# Mutating a minibinder against a bacterial response regulatory domain-containing protein

The target is a bacterial response regulatory domain-containing protein.

Target sequence: MEKILAIDDEEDILNLIRDILSAEGFEVETSLSAEYGITLLERYSPDLILLDLMLPGMDGWEFLRIIKSDDRFKDVPVILLTCRGELRDKVLGLESGAADYITKPFTPDGLIQRIRTLLKEKEDGQNR

Starting binder sequence: MSEWEKLYEESLKKLEELMKKGDLKAIRKFLIDFYKKYGEKSPEGEEVFRKLWDAYSEYLESRQ

This is the structural model for those sequences.
């Protein structure tokens, strides 16, 4: 069962993500903060991370930098899922190691399909 | 056709070749390089980048 970690300071968004992805057979852990998300990573090995950039305290950019500099997690695909829609931020996300950047609002099917594509390409494309 | 329309057509063709191979690392590099060369330099380059980004987003959403 593929494992997803979702980090967003909005509880309603996390509940929606959990409902959508659990119905699709994913195991989902959620965190309301980047700080707690880091502590979860010490105990869990997600196959993909959904990350909001606009977090109070440690923001999503700092979280992304931390995990991409850690050999244990740097290869875990990260989808940035956020209200920030500027093209400059999308490029910065990719430069910072994110695999995708989705602007809220999102559709359930769109989110599921992007997750499956990235997980499938990780399996298939990494042997080349 | 305009210089920008020609750039878009040529760049989309290159992006589609990378998507056919499924080489995510190369796709990301292509998008980053395009933005730095054209997208952040003018409104016209930014619009071409947006179209390329939309094509990439569509690729990620279209399974199999």
């Amino acid at each position: 069962m593929e494992k997803i970690l979702a980090i967003d300071d909005e509880e309603d968004i996390l509940n929606l993500i959990r409902d959508i992805l659990s119905a699709e057979g994913f195991e989902v852990e959620t965190s309301l903060s980047a700080e707690y998300g880091i502590t979860l990573l010490e105990r869990y090995s997600p196959d993909l991370i959904l990350l909001d950039l606009m977090l109070p305290g440690m923001d999503g950019w700092e979280f992304l930098r931390i995990i991409k500099s850690d050999d244990r997690f740097k290869d875990v695909p990260v989808i940035l899922l956020t209200c920030r829609g500027e093209l400059r931020d999308k490029v910065l996300g990719l430069e910072s190691g994110a695999a995708d950047y989705i602007t809220k609002p999102f559709t359930p099917d769109g989110l599921i399909q992007r997750i499956r594509t990235l997980l499938k390409e990780k399996e298939d494309g990494q042997n080349r | 056709m305009s210089e920008w329309e020609k750039l878009y057509e040529e760049s989309l063709k290159k992006l589609e070749e990378l998507m056919k191979k499924g080489d995510l690392k190369a796709i990301r590099k292509f998008l980053i390089d395009f933005y730095k060369k054209y997208g952040e330099k003018s409104p016209e380059g930014e619009e071409v980048f947006r179209k390329l980004w939309d094509a990439y987003s569509e690729y990620l959403e279209s399974r199999q």

Every structure and outcome here comes from a prediction model, and binding has not been measured.

## 1. D33→E

The mutation D33→E, in the binder's second helix, leaves the prediction about level with the starting design. Glutamate keeps the negative charge and reaches a little farther, but neither side chain makes a steady contact with the target. Elsewhere, binder L60 comes to rest against target R114, with no evident benefit. The starting design remains the current lead.

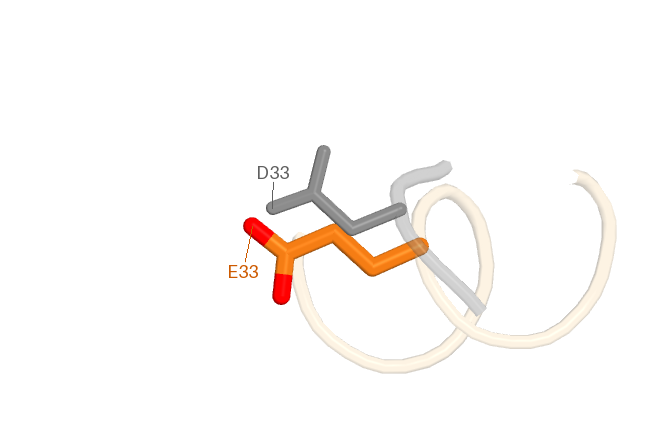
Binder mutation D33→E, with the old side chain in gray and the new one in orange; target residues, blue in these close-ups, are too distant to appear here. Only one of the repeated predictions is pictured each time, with dashes for its possible hydrogen bonds; the description keeps to bonds found in a majority of the models.

## 2. L60→H

With L60→H in the third helix, the binder is far less likely to bind, by the model. The leucine lies against target D100, and its backbone hydrogen-bonds to target T117. The histidine variant cannot be placed reliably, so its contacts are unknown. A flat, polar ring may fit poorly where a branched hydrocarbon sits. Leucine stays.

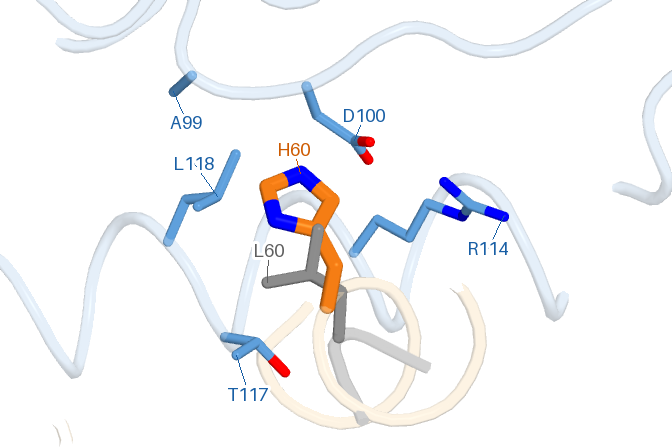
L60→H overlaid on the earlier design's pose, near target D100, R114 and T117.

## 3. L24→V

Shortening a second-helix side chain with L24→V puts the variant far behind in the prediction. Binder L24 only grazes target L118 and E121, yet with valine the model finds no convincing arrangement of the complex. Such light contacts do not explain the loss, though valine's weaker preference for helices could contribute. The mutation is dropped.

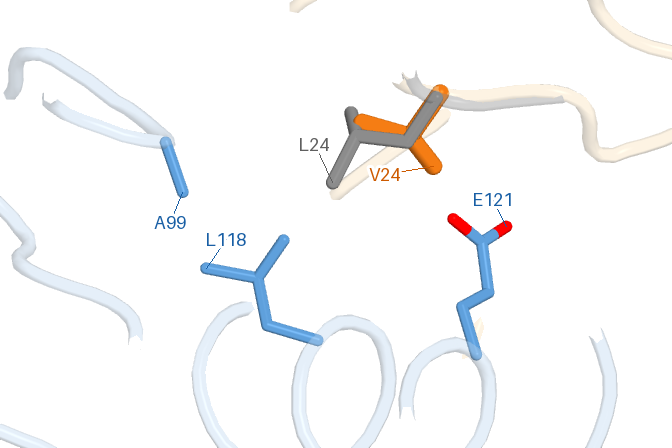
L24→V superimposed on the earlier design's pose, with target A99, L118 and E121.

## 4. S57→W

The third-helix mutation S57→W comes out far behind the current lead in the prediction. The small serine just reaches target R114, whereas the tryptophan variant has no dependable placement. One plausible reading is that a bulky indole cannot fit between this helix and the target. Serine is retained.

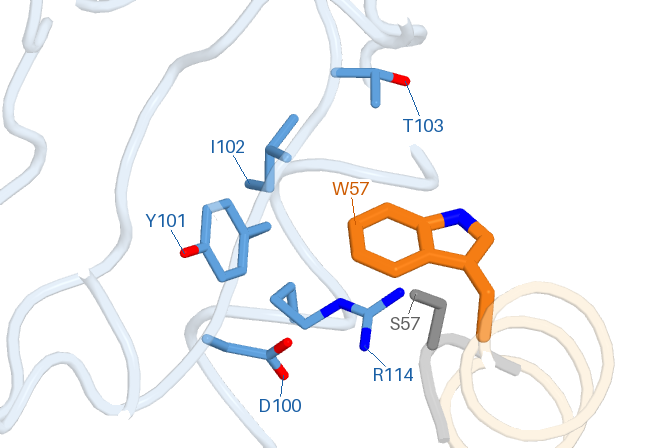
S57→W beside target residues including D100, Y101 and R114.

## 5. R28→K

By the model, R28→K in the second helix makes binding much less likely. The arginine rests on target L94, and with lysine the binder's position becomes uncertain. Both residues are positive, so charge alone seems insufficient. Arginine's longer reach or its broad, hydrogen-bonding guanidinium group may be what matters. The current lead keeps R28.

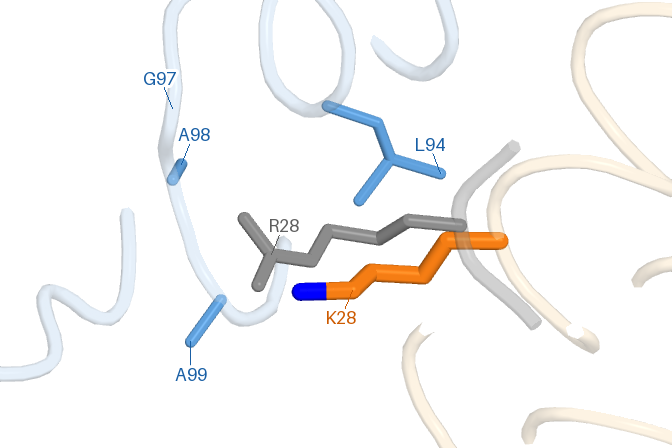
R28→K with target L94, G97, A98 and A99.

## 6. R63→P

In the loop at the binder's C-terminal end, R63→P comes out far ahead in the prediction. The arginine brushes target Q113 and T117, and the proline brushes only Q113. Binder L60 gains packing against target R114, but that also happens with D33→E, to no benefit, so the contacts do not explain the gain.

Proline restricts the backbone and might steady the end of the binder. Removing a positive charge near the target's arginines might also help. This variant becomes the current lead, and P63 is carried forward.

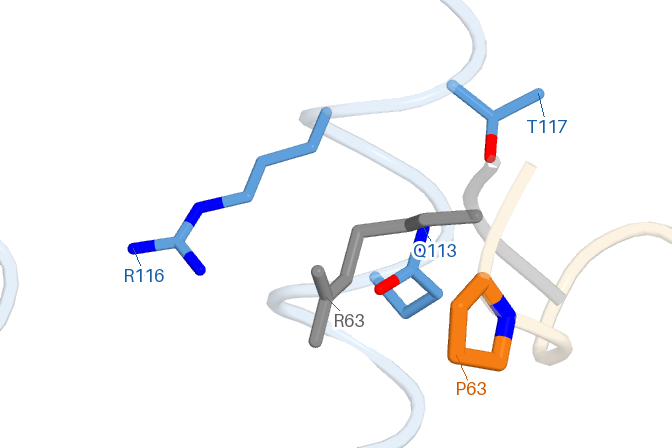
R63→P alongside target Q113, R116 and T117.

## 7. I32→F

Placing an aromatic ring in the second helix with I32→F leaves the variant far behind the new lead in the prediction. Binder I32 nestles against V91, L94 and E95 on a target helix. With phenylalanine, the model cannot settle on a binding arrangement. Since both residues are hydrophobic, the result suggests that size and shape matter here. Isoleucine stays.

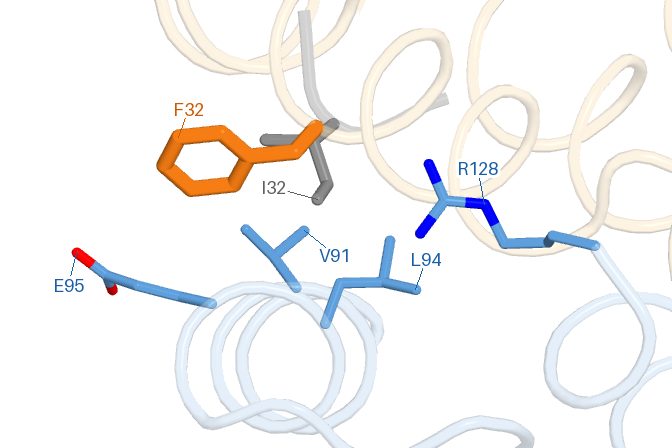
I32→F facing target V91, L94, E95 and R128.

## 8. I32→E

At the same position, I32→E is far less likely to bind than the current lead, by the model. Glutamate still meets target L94 and E95 but loses V91. Binder R28 also loses a hydrogen bond that it makes in the current lead to the backbone of target A99, while binder L60 gains contact with target D100. A carboxylate probably suits neither the hydrophobic patch nor the neighboring acid, E95. The variant is set aside.

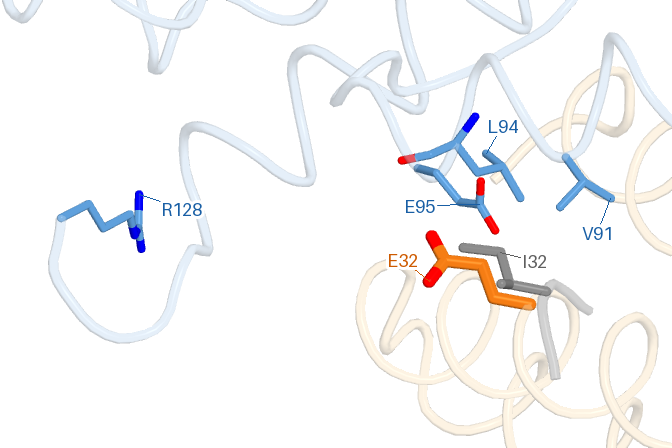
I32→E with target V91, L94, E95 and R128.

## 9. Y56→K

The variant carrying Y56→K, in the third helix, comes out ahead in the prediction. Although the tyrosine hydrogen-bonds to the backbone of target A99 in the starting design, it only skims that residue in the current lead. Lysine forms a salt bridge with target D100 and also approaches the positive charge of target R114. The attraction presumably outweighs that repulsion. The current lead now carries both K56 and P63.

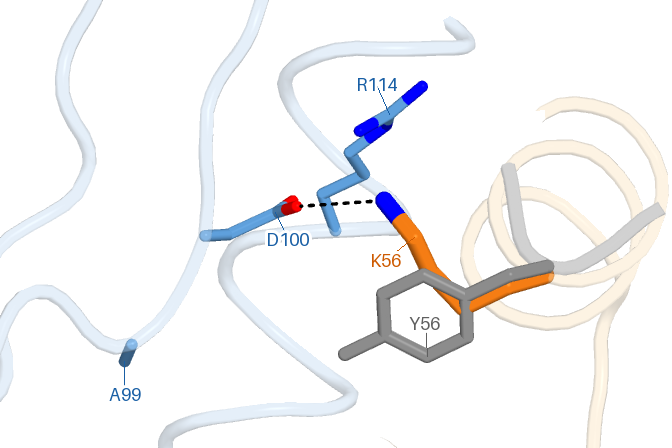
Y56→K near target A99, D100 and R114.

## 10. L60→T

Back at binder position 60, L60→T falls far behind in the prediction. The backbone hydrogen bond to target T117 survives, but the side chain's packing against target R114 disappears. Arginine has a hydrocarbon stem that leucine can cover, and threonine is probably too short and polar to do the same. Leucine is kept.

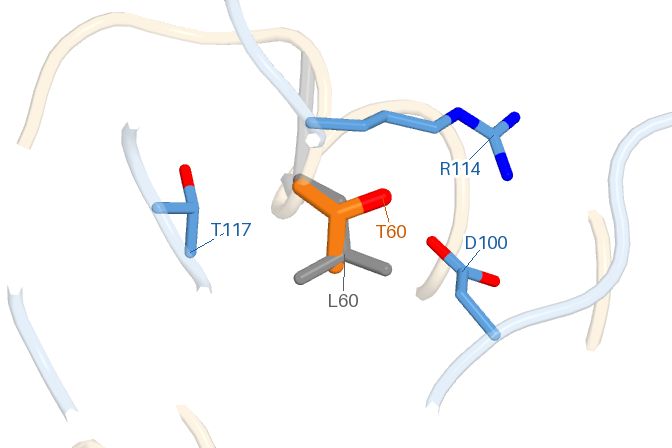
L60→T with target D100, R114 and T117.

## 11. I32→Y

The model rates the second-helix variant I32→Y as much less likely to bind. Tyrosine keeps the contacts with target V91, L94 and E95 and adds a hydrogen bond to E95. However, binder Y35 loses target L87 and R88, and binder K36 loses its salt bridge to E95. Farther along, binder L24 meets target L118, and binder D23 nears the like charge of target E121.

The large ring appears to shift the helix, so a local hydrogen bond comes at its neighbors' expense. The current lead is unchanged.

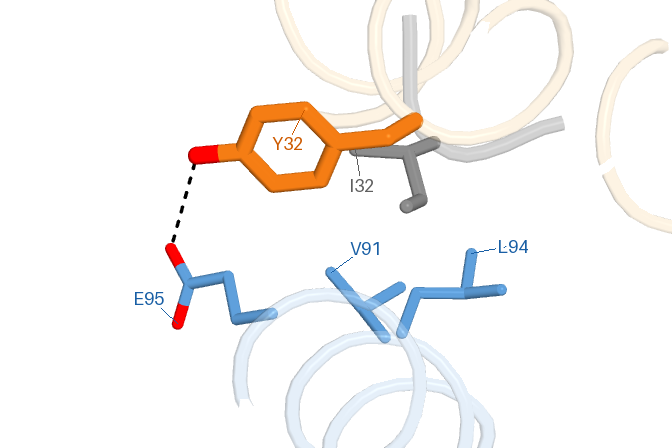
I32→Y against target V91, L94 and E95.

## 12. S57→Q

Lengthening a polar third-helix residue with S57→Q sends the variant far behind in the prediction. In the current lead, the serine hydrogen-bonds to target R114. Glutamine keeps that bond and adds another to the backbone of target Y101. Meanwhile, binder Y35 parts from target L87, and binder L60 loses its backbone bond to target T117. Together with the tryptophan result, this suggests that larger residues disturb how the binder sits. S57 stays.

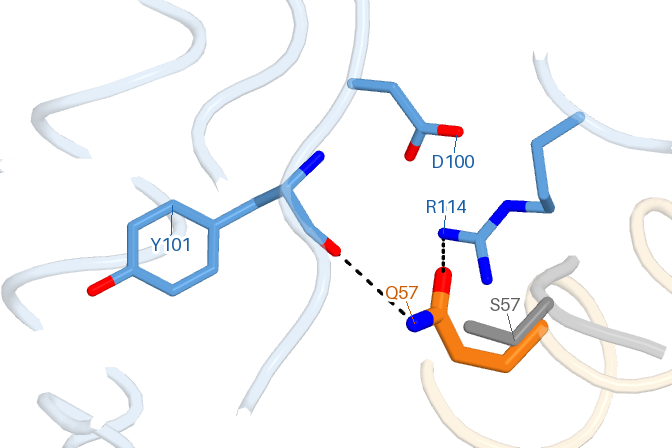
S57→Q beside target D100, Y101 and R114.

## 13. E46→K

Reversing a charge in the third helix with E46→K leaves the binder about as likely to bind, by the model. Glutamate and lysine both lean on target L87. The contact probably relies on the hydrocarbon stretch they share, which would explain why the charge makes little difference. The current lead keeps E46.

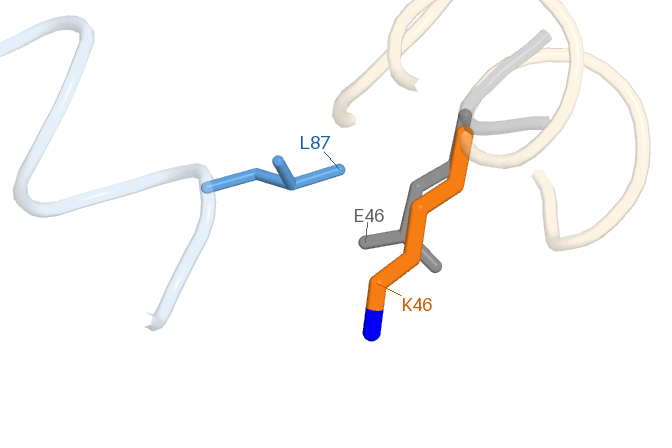
E46→K next to target L87.

## 14. I32→G

Removing a second-helix side chain with I32→G puts the variant far behind in the prediction. Isoleucine's packing against target V91, L94 and E95 dwindles to faint contact with V91 and E95. Binder R28 loses its hydrogen bond to target A99, and binder Y35 loses target L87. Glycine probably leaves a gap and may also loosen the helix. The mutation is not kept.

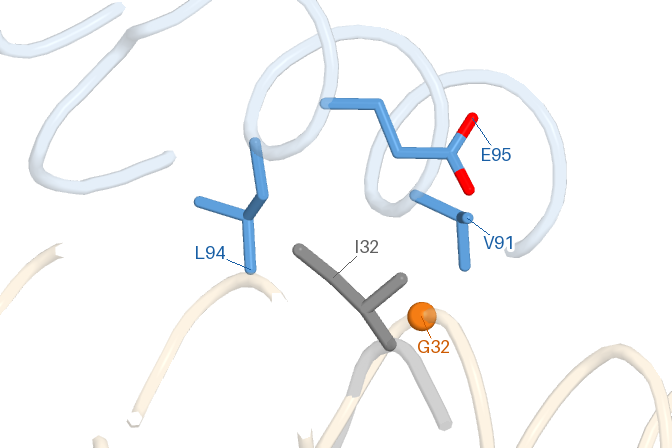
I32→G with target V91, L94 and E95.

## 15. E61→T

Near the end of the third helix, E61→T makes binding less likely, by the model. Glutamate lies against target G110 and R114 and forms a salt bridge with the latter, while threonine retains only G110. The hydrogen bonds from binder S57 to target R114 and from binder L60 to target T117 also go, although binder L24 gains contact with T117. The salt bridge may help organize this whole region. E61 is retained.

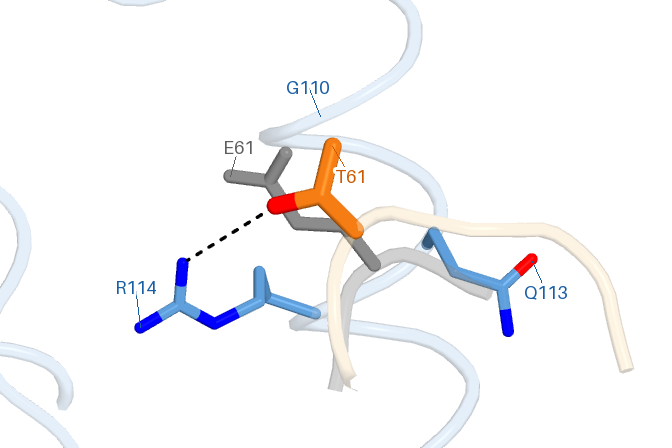
E61→T near target G110, Q113 and R114.

## 16. Y35→F

The second-helix mutation Y35→F finishes roughly even with the current lead in the prediction. Either ring covers target L87, R88 and V91, which suggests that the hydroxyl is dispensable. A new salt bridge between binder E40 and target R88 brings no clear advantage, and the current lead keeps tyrosine.

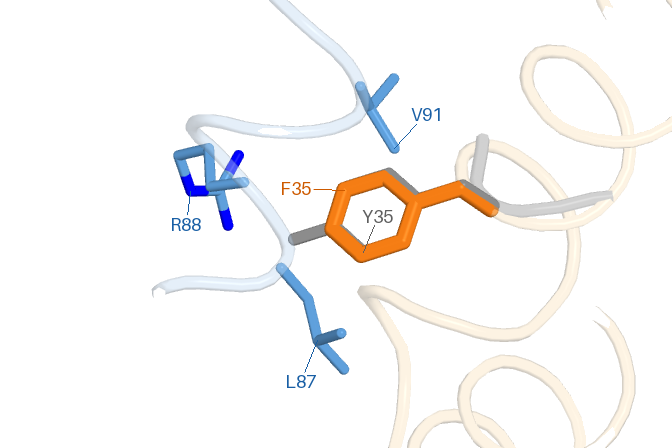
Y35→F alongside target L87, R88 and V91.

## 17. W53→F

With W53→F in the third helix, the variant is far less likely to bind, by the model. Phenylalanine touches the same target residues as tryptophan: K90, L94 and Y101. The changes lie elsewhere. Binder R28 loses its packing and hydrogen bond with target A99, and binder I32 loses target V91. Binder L31 and F49 now reach target L94, and binder L24 reaches target L118. The interface seems to resettle less favorably around the smaller ring. Tryptophan stays.

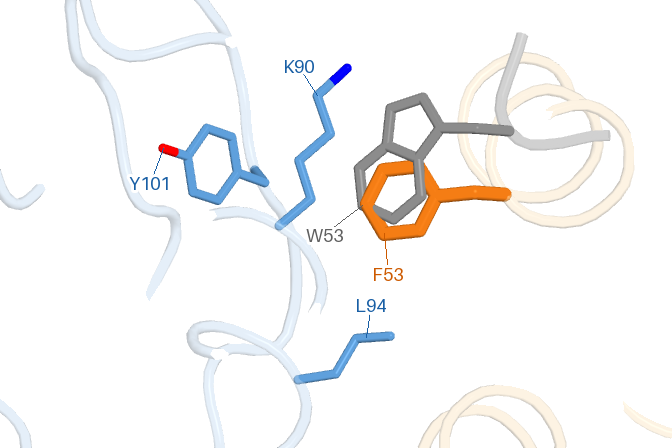
W53→F with target K90, L94 and Y101.

## 18. F49→Y

Adding a hydroxyl in the third helix with F49→Y leaves the variant far behind in the prediction. Both rings sit against target L87 and V91, so the contacts offer no explanation. One possibility is that the hydroxyl enters nonpolar surroundings without a hydrogen-bond partner. The current lead keeps phenylalanine.

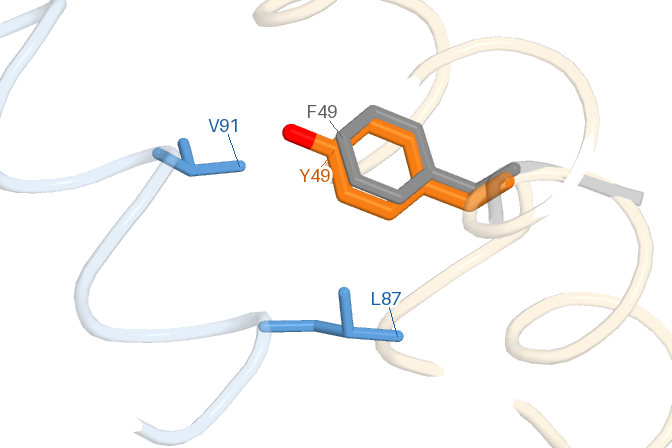
F49→Y beside target L87 and V91.

## The final design and what the target wants

The best design combines Y56→K and R63→P. It comes out far ahead of the starting binder in the prediction, and its interface is modelled with confidence.

Final binder sequence: MSEWEKLYEESLKKLEELMKKGDLKAIRKFLIDFYKKYGEKSPEGEEVFRKLWDAKSEYLESPQ

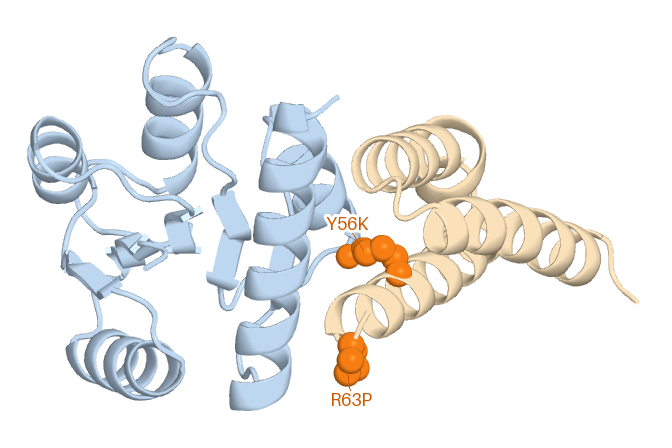
The whole final complex, with the target in pale blue, the binder in pale orange and the changed side chains, K56 and P63, as orange spheres.

The predictions favor a closely fitted hydrophobic face over target L87, V91 and L94, supplied by binder I32, Y35, F49 and W53. Isoleucine is preferred at position 32 over aromatic rings, glutamate or glycine. Position 49 favors phenylalanine over tyrosine, and position 53 the larger ring of tryptophan. There is more freedom at position 35, which accepts tyrosine or phenylalanine, and at position 46, which accepts glutamate or lysine.

Around this face, the favored design pairs opposite charges: binder K56 with target D100, binder E61 with target R114, and binder R28 with target E121. Binder K36 likewise pairs with target E95, though no variant tests it directly. The model also favors a small serine at binder position 57, leucines at 24 and 60, and proline at 63.

The predictions argue against adding bulk at binder positions 32 and 57, shrinking the hydrophobic side chains at 24, 32 and 53, making 49 or 60 more polar, or replacing R28 with lysine. They also disfavor gaining a hydrogen bond at the cost of the surrounding packing.